# Shaping a minibinder for a Microbacterium SMI1/KNR4 protein

An arginine, with its long hydrocarbon stem and positively charged tip, stands beside a largely nonpolar patch on the helices of our target, an SMI1/KNR4 family protein from Microbacterium. A 65-residue minibinder meets this surface with its first and third helices. All structures and binding effects described here are computed, and none has been measured.

Target sequence: MRADRATGLDAVDHRLRDLPASVRELSGDVTAFDARRAVAETRERQDPIYWVDLEVAADWFLIGDNGQGDEWWLGPRGDVWFLDHTEGERSVSRLQAMHLSVTEWIMTGHLLGAFEQIDEPTDLDVARLRAGMEAISPELTARWPYAPV

Starting binder sequence: SRRKRALLEAMDEMFSNKIEKVDDPERKKKLEEFKRKLMEELAKSPKSEFEIFDEFLDKIRKKMS

Modelled complex:
Amino acid sequence: MRADRATGLDAVDHRLRDLPASVRELSGDVTAFDARRAVAETRERQDPIYWVDLEVAADWFLIGDNGQGDEWWLGPRGDVWFLDHTEGERSVSRLQAMHLSVTEWIMTGHLLGAFEQIDEPTDLDVARLRAGMEAISPELTARWPYAPV
Amino acid sequence: SRRKRALLEAMDEMFSNKIEKVDDPERKKKLEEFKRKLMEELAKSPKSEFEIFDEFLDKIRKKMS
């Protein structure tokens, strides 16, 4: 049955609650959307021509991008996936699982952004970046779609 | 600064999510107190954002291991 519109809890999908309050460029790889933009951007991409398997697009949210066409998607189970815009037809099979919660994904963006502020990073800075990514999620340095160093 | 505040909020949330997965209520309580003290310390730190992040991750790894 319907939700009460005065106190409704279905205005925003609960998976979006960990997105930032406003759109943020966290690093060169990650611009994180707020919930309003995530909904709007996802709706724009629900054209059947856009996805080979339309039902997946309906269950997913676009939660970010890299400013150059690559996309970060939030899956039905609340985990983050990556889409390389240069790779073939758009389908679920082309999404790369990151095995990150939204919070872990945002943390990774912040870590990379902080590293980018270093003028001439040393070998120790690089080792610390890699160790930091592994602390967020095991094997994240291997899974991350860009070479941070 | 605004960037530092956003970083600290993200770090706090990450640690909270890790603590939520701990089964033992007494350990959860100790970890919450540790987090509160750590976040206060890092907020006052004059170190760069990258150094603050590095210290945070190292300390939670050691405390949670």
């Amino acid at each position: 049955m319907r939700a009460d519109r005065a106190t409704g809890l279905d205005a925003v999908d609960h998976r979006l609650r960990d997105l930032p309050a406003s759109v943020r460029e966290l690093s060169g790889d990650v611009t994180a959307f707020d919930a309003r933009r995530a909904v709007a951007e996802t709706r724009e991409r629900q054209d059947p021509i856009y996805w080979v398997d339309l039902e997946v697009a309906a269950d997913w949210f676009l939660i970010g991008d890299n400013g150059q066409g690559d996309e970060w998607w939030l899956g039905p189970r609340g985990d983050v996936w990556f889409l390389d815009h240069t790779e073939g037809e758009r389908s679920v099979s082309r999404l790369q699982a990151m095995h990150l919660s939204v919070t872990e994904w945002i943390m990774t963006g912040h870590l990379l952004g902080a590293f980018e502020q270093i003028d001439e990073p040393t070998d120790l800075d690089v080792a610390r970046l890699r160790a930091g990514m592994e602390a967020i999620s095991p094997e994240l340095t291997a899974r991350w779609p860009y070479a941070p160093v | 600064s605004r960037r530092k505040r956003a970083l600290l909020e993200a770090m706090d949330e990450m640690f909270s999510n890790k603590i939520e997965k701990v089964d033992d209520p007494e350990r959860k309580k100790k970890l919450e107190e540790f987090k509160r003290k750590l976040m206060e310390e890092l907020a006052k730190s004059p170190k760069s954002e990258f150094e603050i992040f590095d210290e945070f991750l190292d300390k939670i790894r050691k405390k949670m291991s």

The arginine is the target's R128, and the patch includes M107, L111 and F115. Each candidate is made from, and compared with, the current lead, which at first is the starting binder.

## 1. F53S

What happens when F53S puts a serine in place of a ring on the binder's helix 3?

Prediction: The candidate is expected to be a weaker binder. F53 rests against the target's M107, H110 and L111, whereas the serine variant cannot be placed reliably. A small polar group probably leaves that surface uncovered.

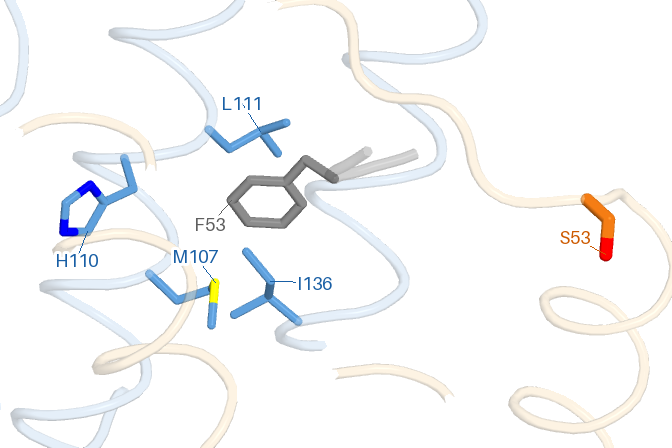
F53S laid onto the earlier pose, with the old side chain gray, the new one orange and target residues M107, H110, L111 and I136 blue. These views use one predicted model apiece and draw its polar contacts as dashes; the text follows the consensus of the predictions, so the two can differ.

## 2. E13S

How does E13S, which removes a negative charge from helix 1, affect the binder?

Prediction: Binding is expected to stay about the same, so E13 is retained. The glutamate lies near the target's similarly charged D18, while serine only grazes D18 and T103. Any repulsion relieved here seems to matter little.

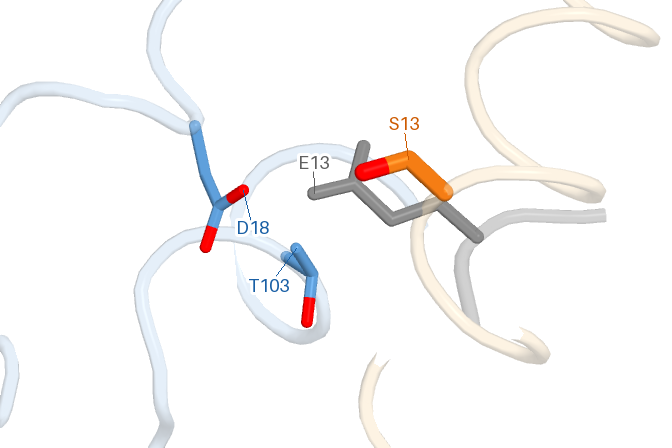
E13S beside target residues D18 and T103.

## 3. M11V

What follows from M11V, which shortens a nonpolar side chain on helix 1?

Prediction: This change is predicted to diminish binding. M11 leans on the target's M107, and with valine no dependable arrangement of the complex emerges. Valine may be too short to reach, and its branched shape also suits helices less well.

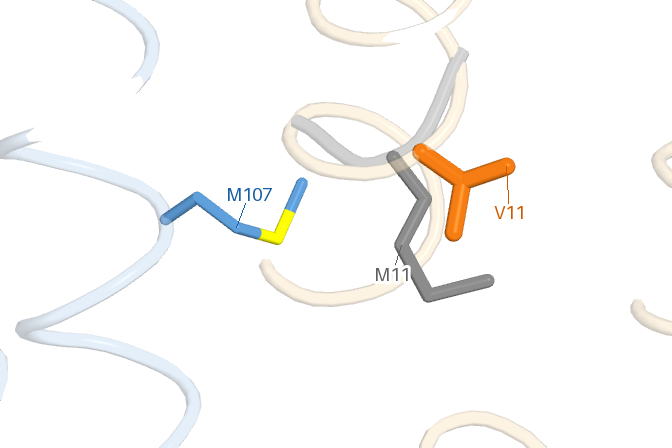
M11V laid onto the earlier pose, with the target's M107.

## 4. D54R

What does reversing a charge on helix 3 with D54R do?

Prediction: A weaker binder is expected. D54 lies against the target's R128, but the variant's position on the target is uncertain. Repulsion between the two arginines is a plausible cause.

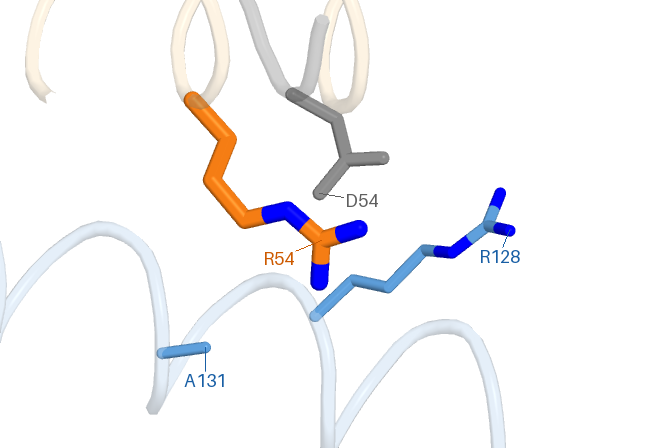
D54R with target residues R128 and A131.

## 5. D54M

And if D54M puts methionine at the same position?

Prediction: The change is predicted to boost binding greatly, and this candidate becomes the current lead. Like aspartate, methionine contacts the target's R128, but its flexible, nonpolar chain probably fits the arginine's stem better. An opposite charge is not the only possible partner for a charged residue.

Elsewhere, binder E49 gains contact with target A114, while binder F50 and L57 lose touch with target D125 and A135, respectively.

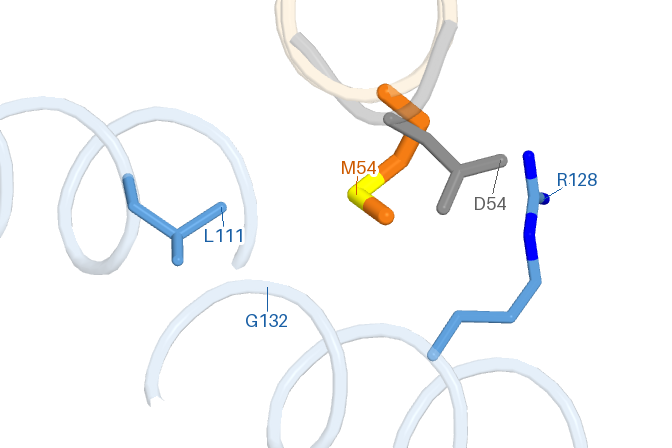
D54M among target residues L111, R128 and G132.

## 6. F50E

How does the new lead respond to F50E, a ring exchanged for an acid on helix 3?

Prediction: It is expected to become a much weaker binder. F50 nestles among the target's L111, A114, F115, I118, R128 and L129, and the glutamate variant finds no convincing fit. Burying a charge in this mostly oily pocket is likely to be costly, even with R128 nearby.

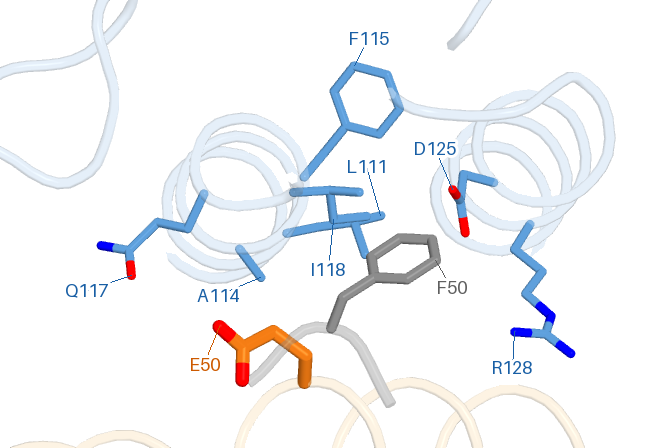
F50E with target residues including L111, F115, I118 and R128.

## 7. F50V

What about F50V, which keeps that position nonpolar?

Prediction: This too is predicted to diminish binding sharply. The ring that filled the pocket is gone, and again the complex cannot be modelled with confidence. Taken with F50E, this suggests that the pocket needs bulk as well as nonpolar character.

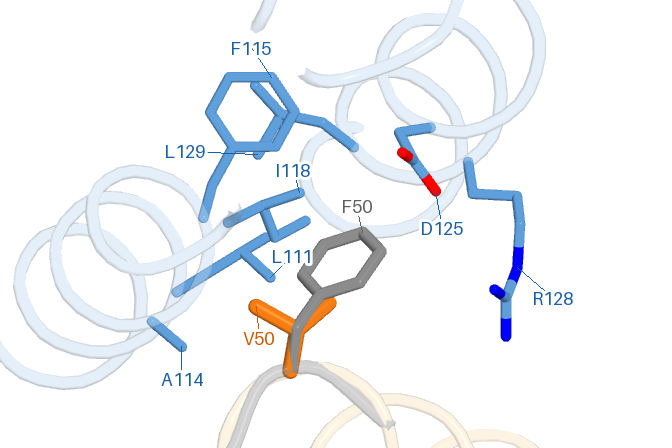
F50V laid onto the earlier pose, with target residues including L111, F115, I118 and L129.

## 8. A10L

What comes of enlarging a small helix 1 residue with A10L?

Prediction: The result is expected to be a weaker binder. Alanine only brushes the target's I106, M107 and H110, whereas leucine presses against them and R15. Binder A6 now meets target L19, and binder E9 forms a salt bridge with target R17 while approaching the negative D18.

Meanwhile, binder E13 leaves D18, binder R3 loses its hydrogen bond to target G113, and binder E49 parts from target A114. The added bulk appears to shift the binder into a less favorable position, despite the new contacts.

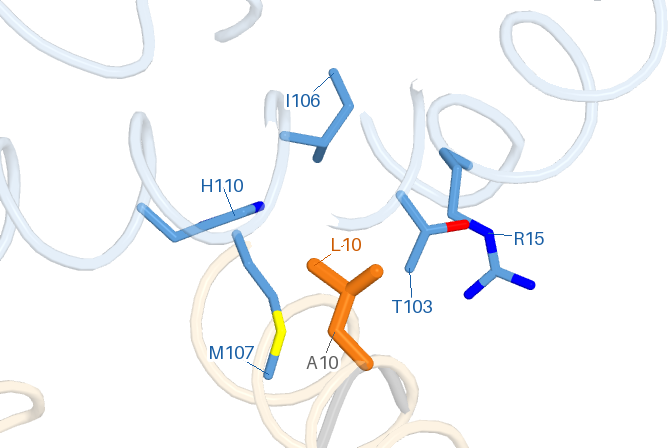
A10L, with the old binder laid onto the new pose, near target residues R15, T103, I106, M107 and H110.

## 9. M54T

What is the effect of M54T, which brings a small polar residue to helix 3?

Prediction: Binding is predicted to diminish greatly. Threonine still touches the target's R128. Binder F50 and L57 gain contacts with target D125 and I136, respectively, and binder E49 loses target A114. Merely touching R128 seems insufficient: of the residues tried here, only methionine is both long and uncharged.

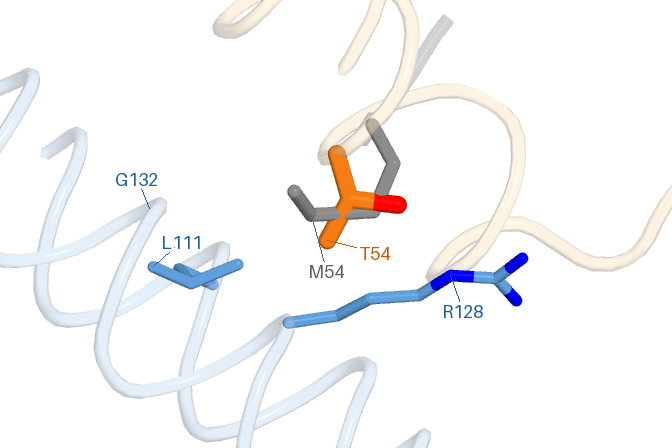
M54T with target residues L111, R128 and G132.

## 10. R3L

How does R3L, near the start of helix 1, play out?

Prediction: This candidate is expected to be a far weaker binder. R3 donates a hydrogen bond to the backbone of the target's G113. Leucine's side chain cannot do so and only skims target Q117, and binder E49 again loses target A114. Arginine's reach and polar tip may help hold this end of the helix in place.

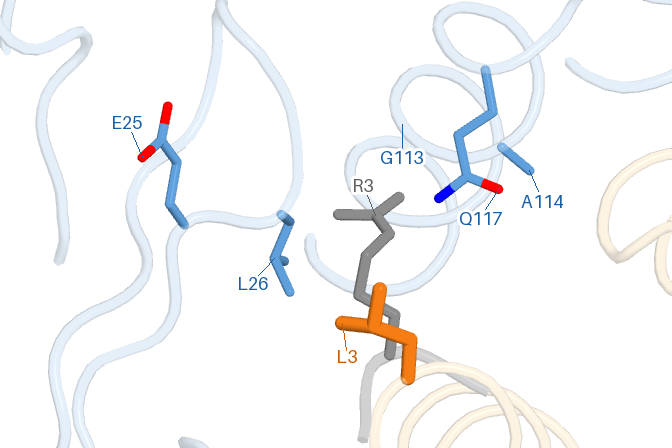
R3L near target residues E25, L26, G113, A114 and Q117.

## 11. E51P

What happens when E51P introduces proline into helix 3?

Prediction: The change is predicted to diminish binding severely. E51 forms a salt bridge with the target's R128, and the proline variant has no trustworthy placement. Proline removes the charge and can distort a helix, so either effect could be responsible.

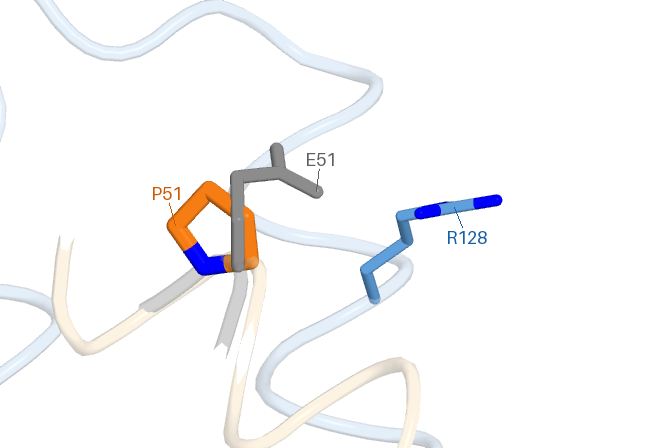
E51P beside the target's R128.

## 12. L7N

Where does L7N, a polar replacement on helix 1, leave the design?

Prediction: It is expected to be a weaker binder. Leucine lies against the target's H110, and asparagine hydrogen-bonds to it instead. Binder A10, M14 and F53 gain contacts with target H110, I136 and A114, respectively, while binder E49 loses A114. The new bond, which competes with water, may not repay the lost nonpolar packing.

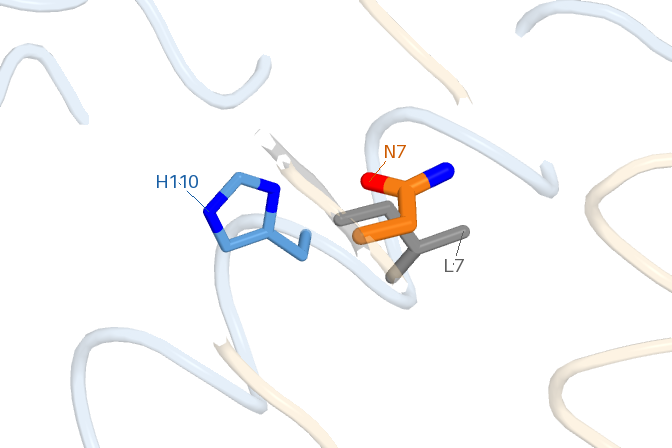
L7N beside the target's H110.

## 13. R2E

What does R2E, a charge reversal at the tip of helix 1, bring?

Prediction: It is predicted to boost binding, and it joins D54M in the current lead. R2 has no lasting partner on the target, whereas glutamate forms a salt bridge with R24 on a target strand, the likely source of the gain. Binder F53 also reaches target I136. Binder R3 loses its bond to target G113, so that bond alone may not explain the R3L result.

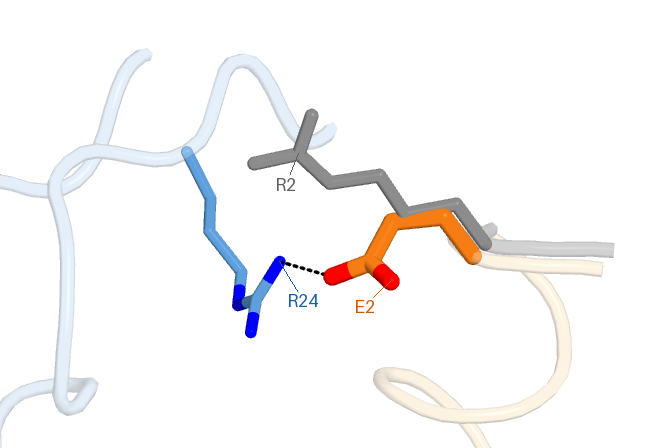
R2E beside the target's R24.

## 14. E51W

How does a large aromatic residue fare on helix 3, with E51W?

Prediction: A much weaker binder is expected. The salt bridge to the target's R128 disappears, and tryptophan makes no consistent contact in return. Binder R3 regains target G113, but binder M11, E49 and F53 lose their respective contacts with target M107, Q117 and I136. Both replacements of E51 remove its charge, which suggests that the salt bridge matters.

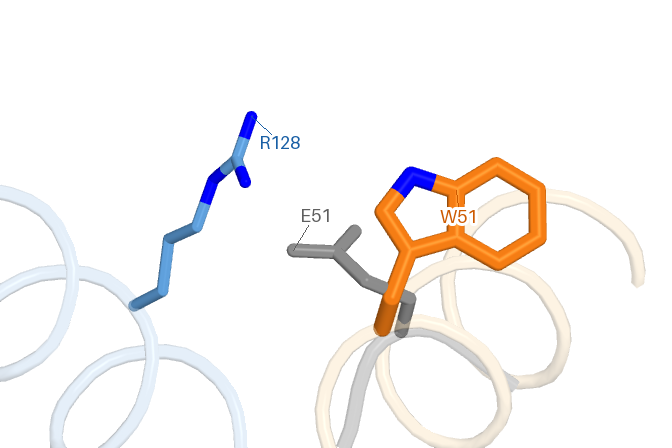
E51W with the target's R128.

## 15. M14F

What if M14F places an aromatic ring on helix 1?

Prediction: The candidate is expected to be a stronger binder, and it becomes the current lead. In the previous lead, M14 contacts only the target's M107. Phenylalanine keeps that partner and adds T103, E104 and I136, although binder F53 lets go of I136. The broad ring probably covers this part of the target more fully.

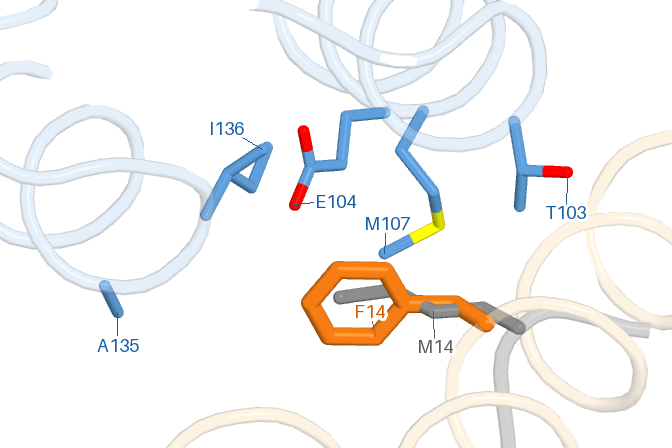
M14F among target residues T103, E104, M107, A135 and I136.

## 16. L7I

What difference does L7I make, exchanging leucine for its isomer on helix 1?

Prediction: Binding is predicted to be essentially unchanged, and the lead keeps L7. Either side chain sits against the target's H110, and a new contact between binder A10 and target M107 brings no clear benefit. Alongside L7N, this suggests that nonpolar character counts for more here than exact shape.

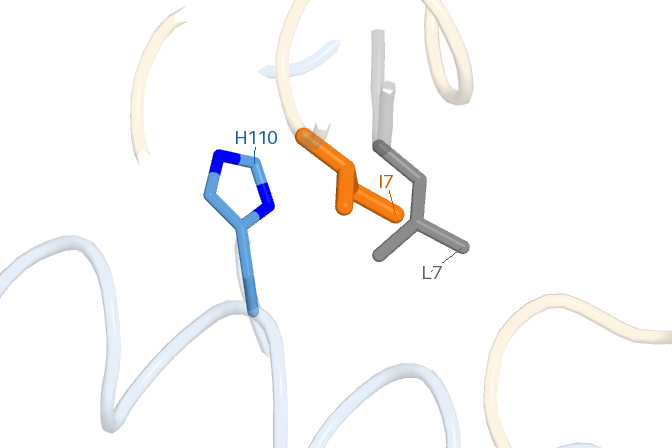
L7I beside the target's H110.

## What this target wants from a binder

The best design overall is candidate 15, which carries R2E+M14F+D54M. Its interface is modelled with confidence, and it is expected to be a far stronger binder than the starting design.

Final binder sequence: SERKRALLEAMDEFFSNKIEKVDDPERKKKLEEFKRKLMEELAKSPKSEFEIFMEFLDKIRKKMS

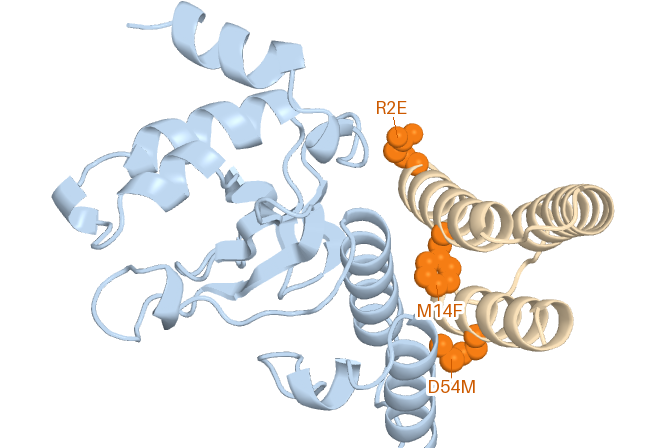
The whole final complex, with the target pale blue, the binder pale orange and the side chains of R2E+M14F+D54M as orange spheres.

On the binder's helix 3, the predictions favor large aromatic residues: F50 in the pocket around the target's F115, and F53 against its M107, H110 and L111. The target's R128 is best served by two kinds of partner, a long uncharged residue at binder position 54 and an acid at 51.

On helix 1, they favor a ring at 14 and methionine at 11, both against the target's M107, with leucine or isoleucine at 7 against its H110. At the tip, glutamate at 2 pairs with the target's R24, and arginine at 3 bonds to the backbone of its G113 in the final model.

The predictions argue against shrinking binder positions 11, 50 or 53, enlarging 10, making 7 polar or making 3 nonpolar. They also disfavor an acid at 50, arginine or a short polar residue at 54, and proline or tryptophan at 51.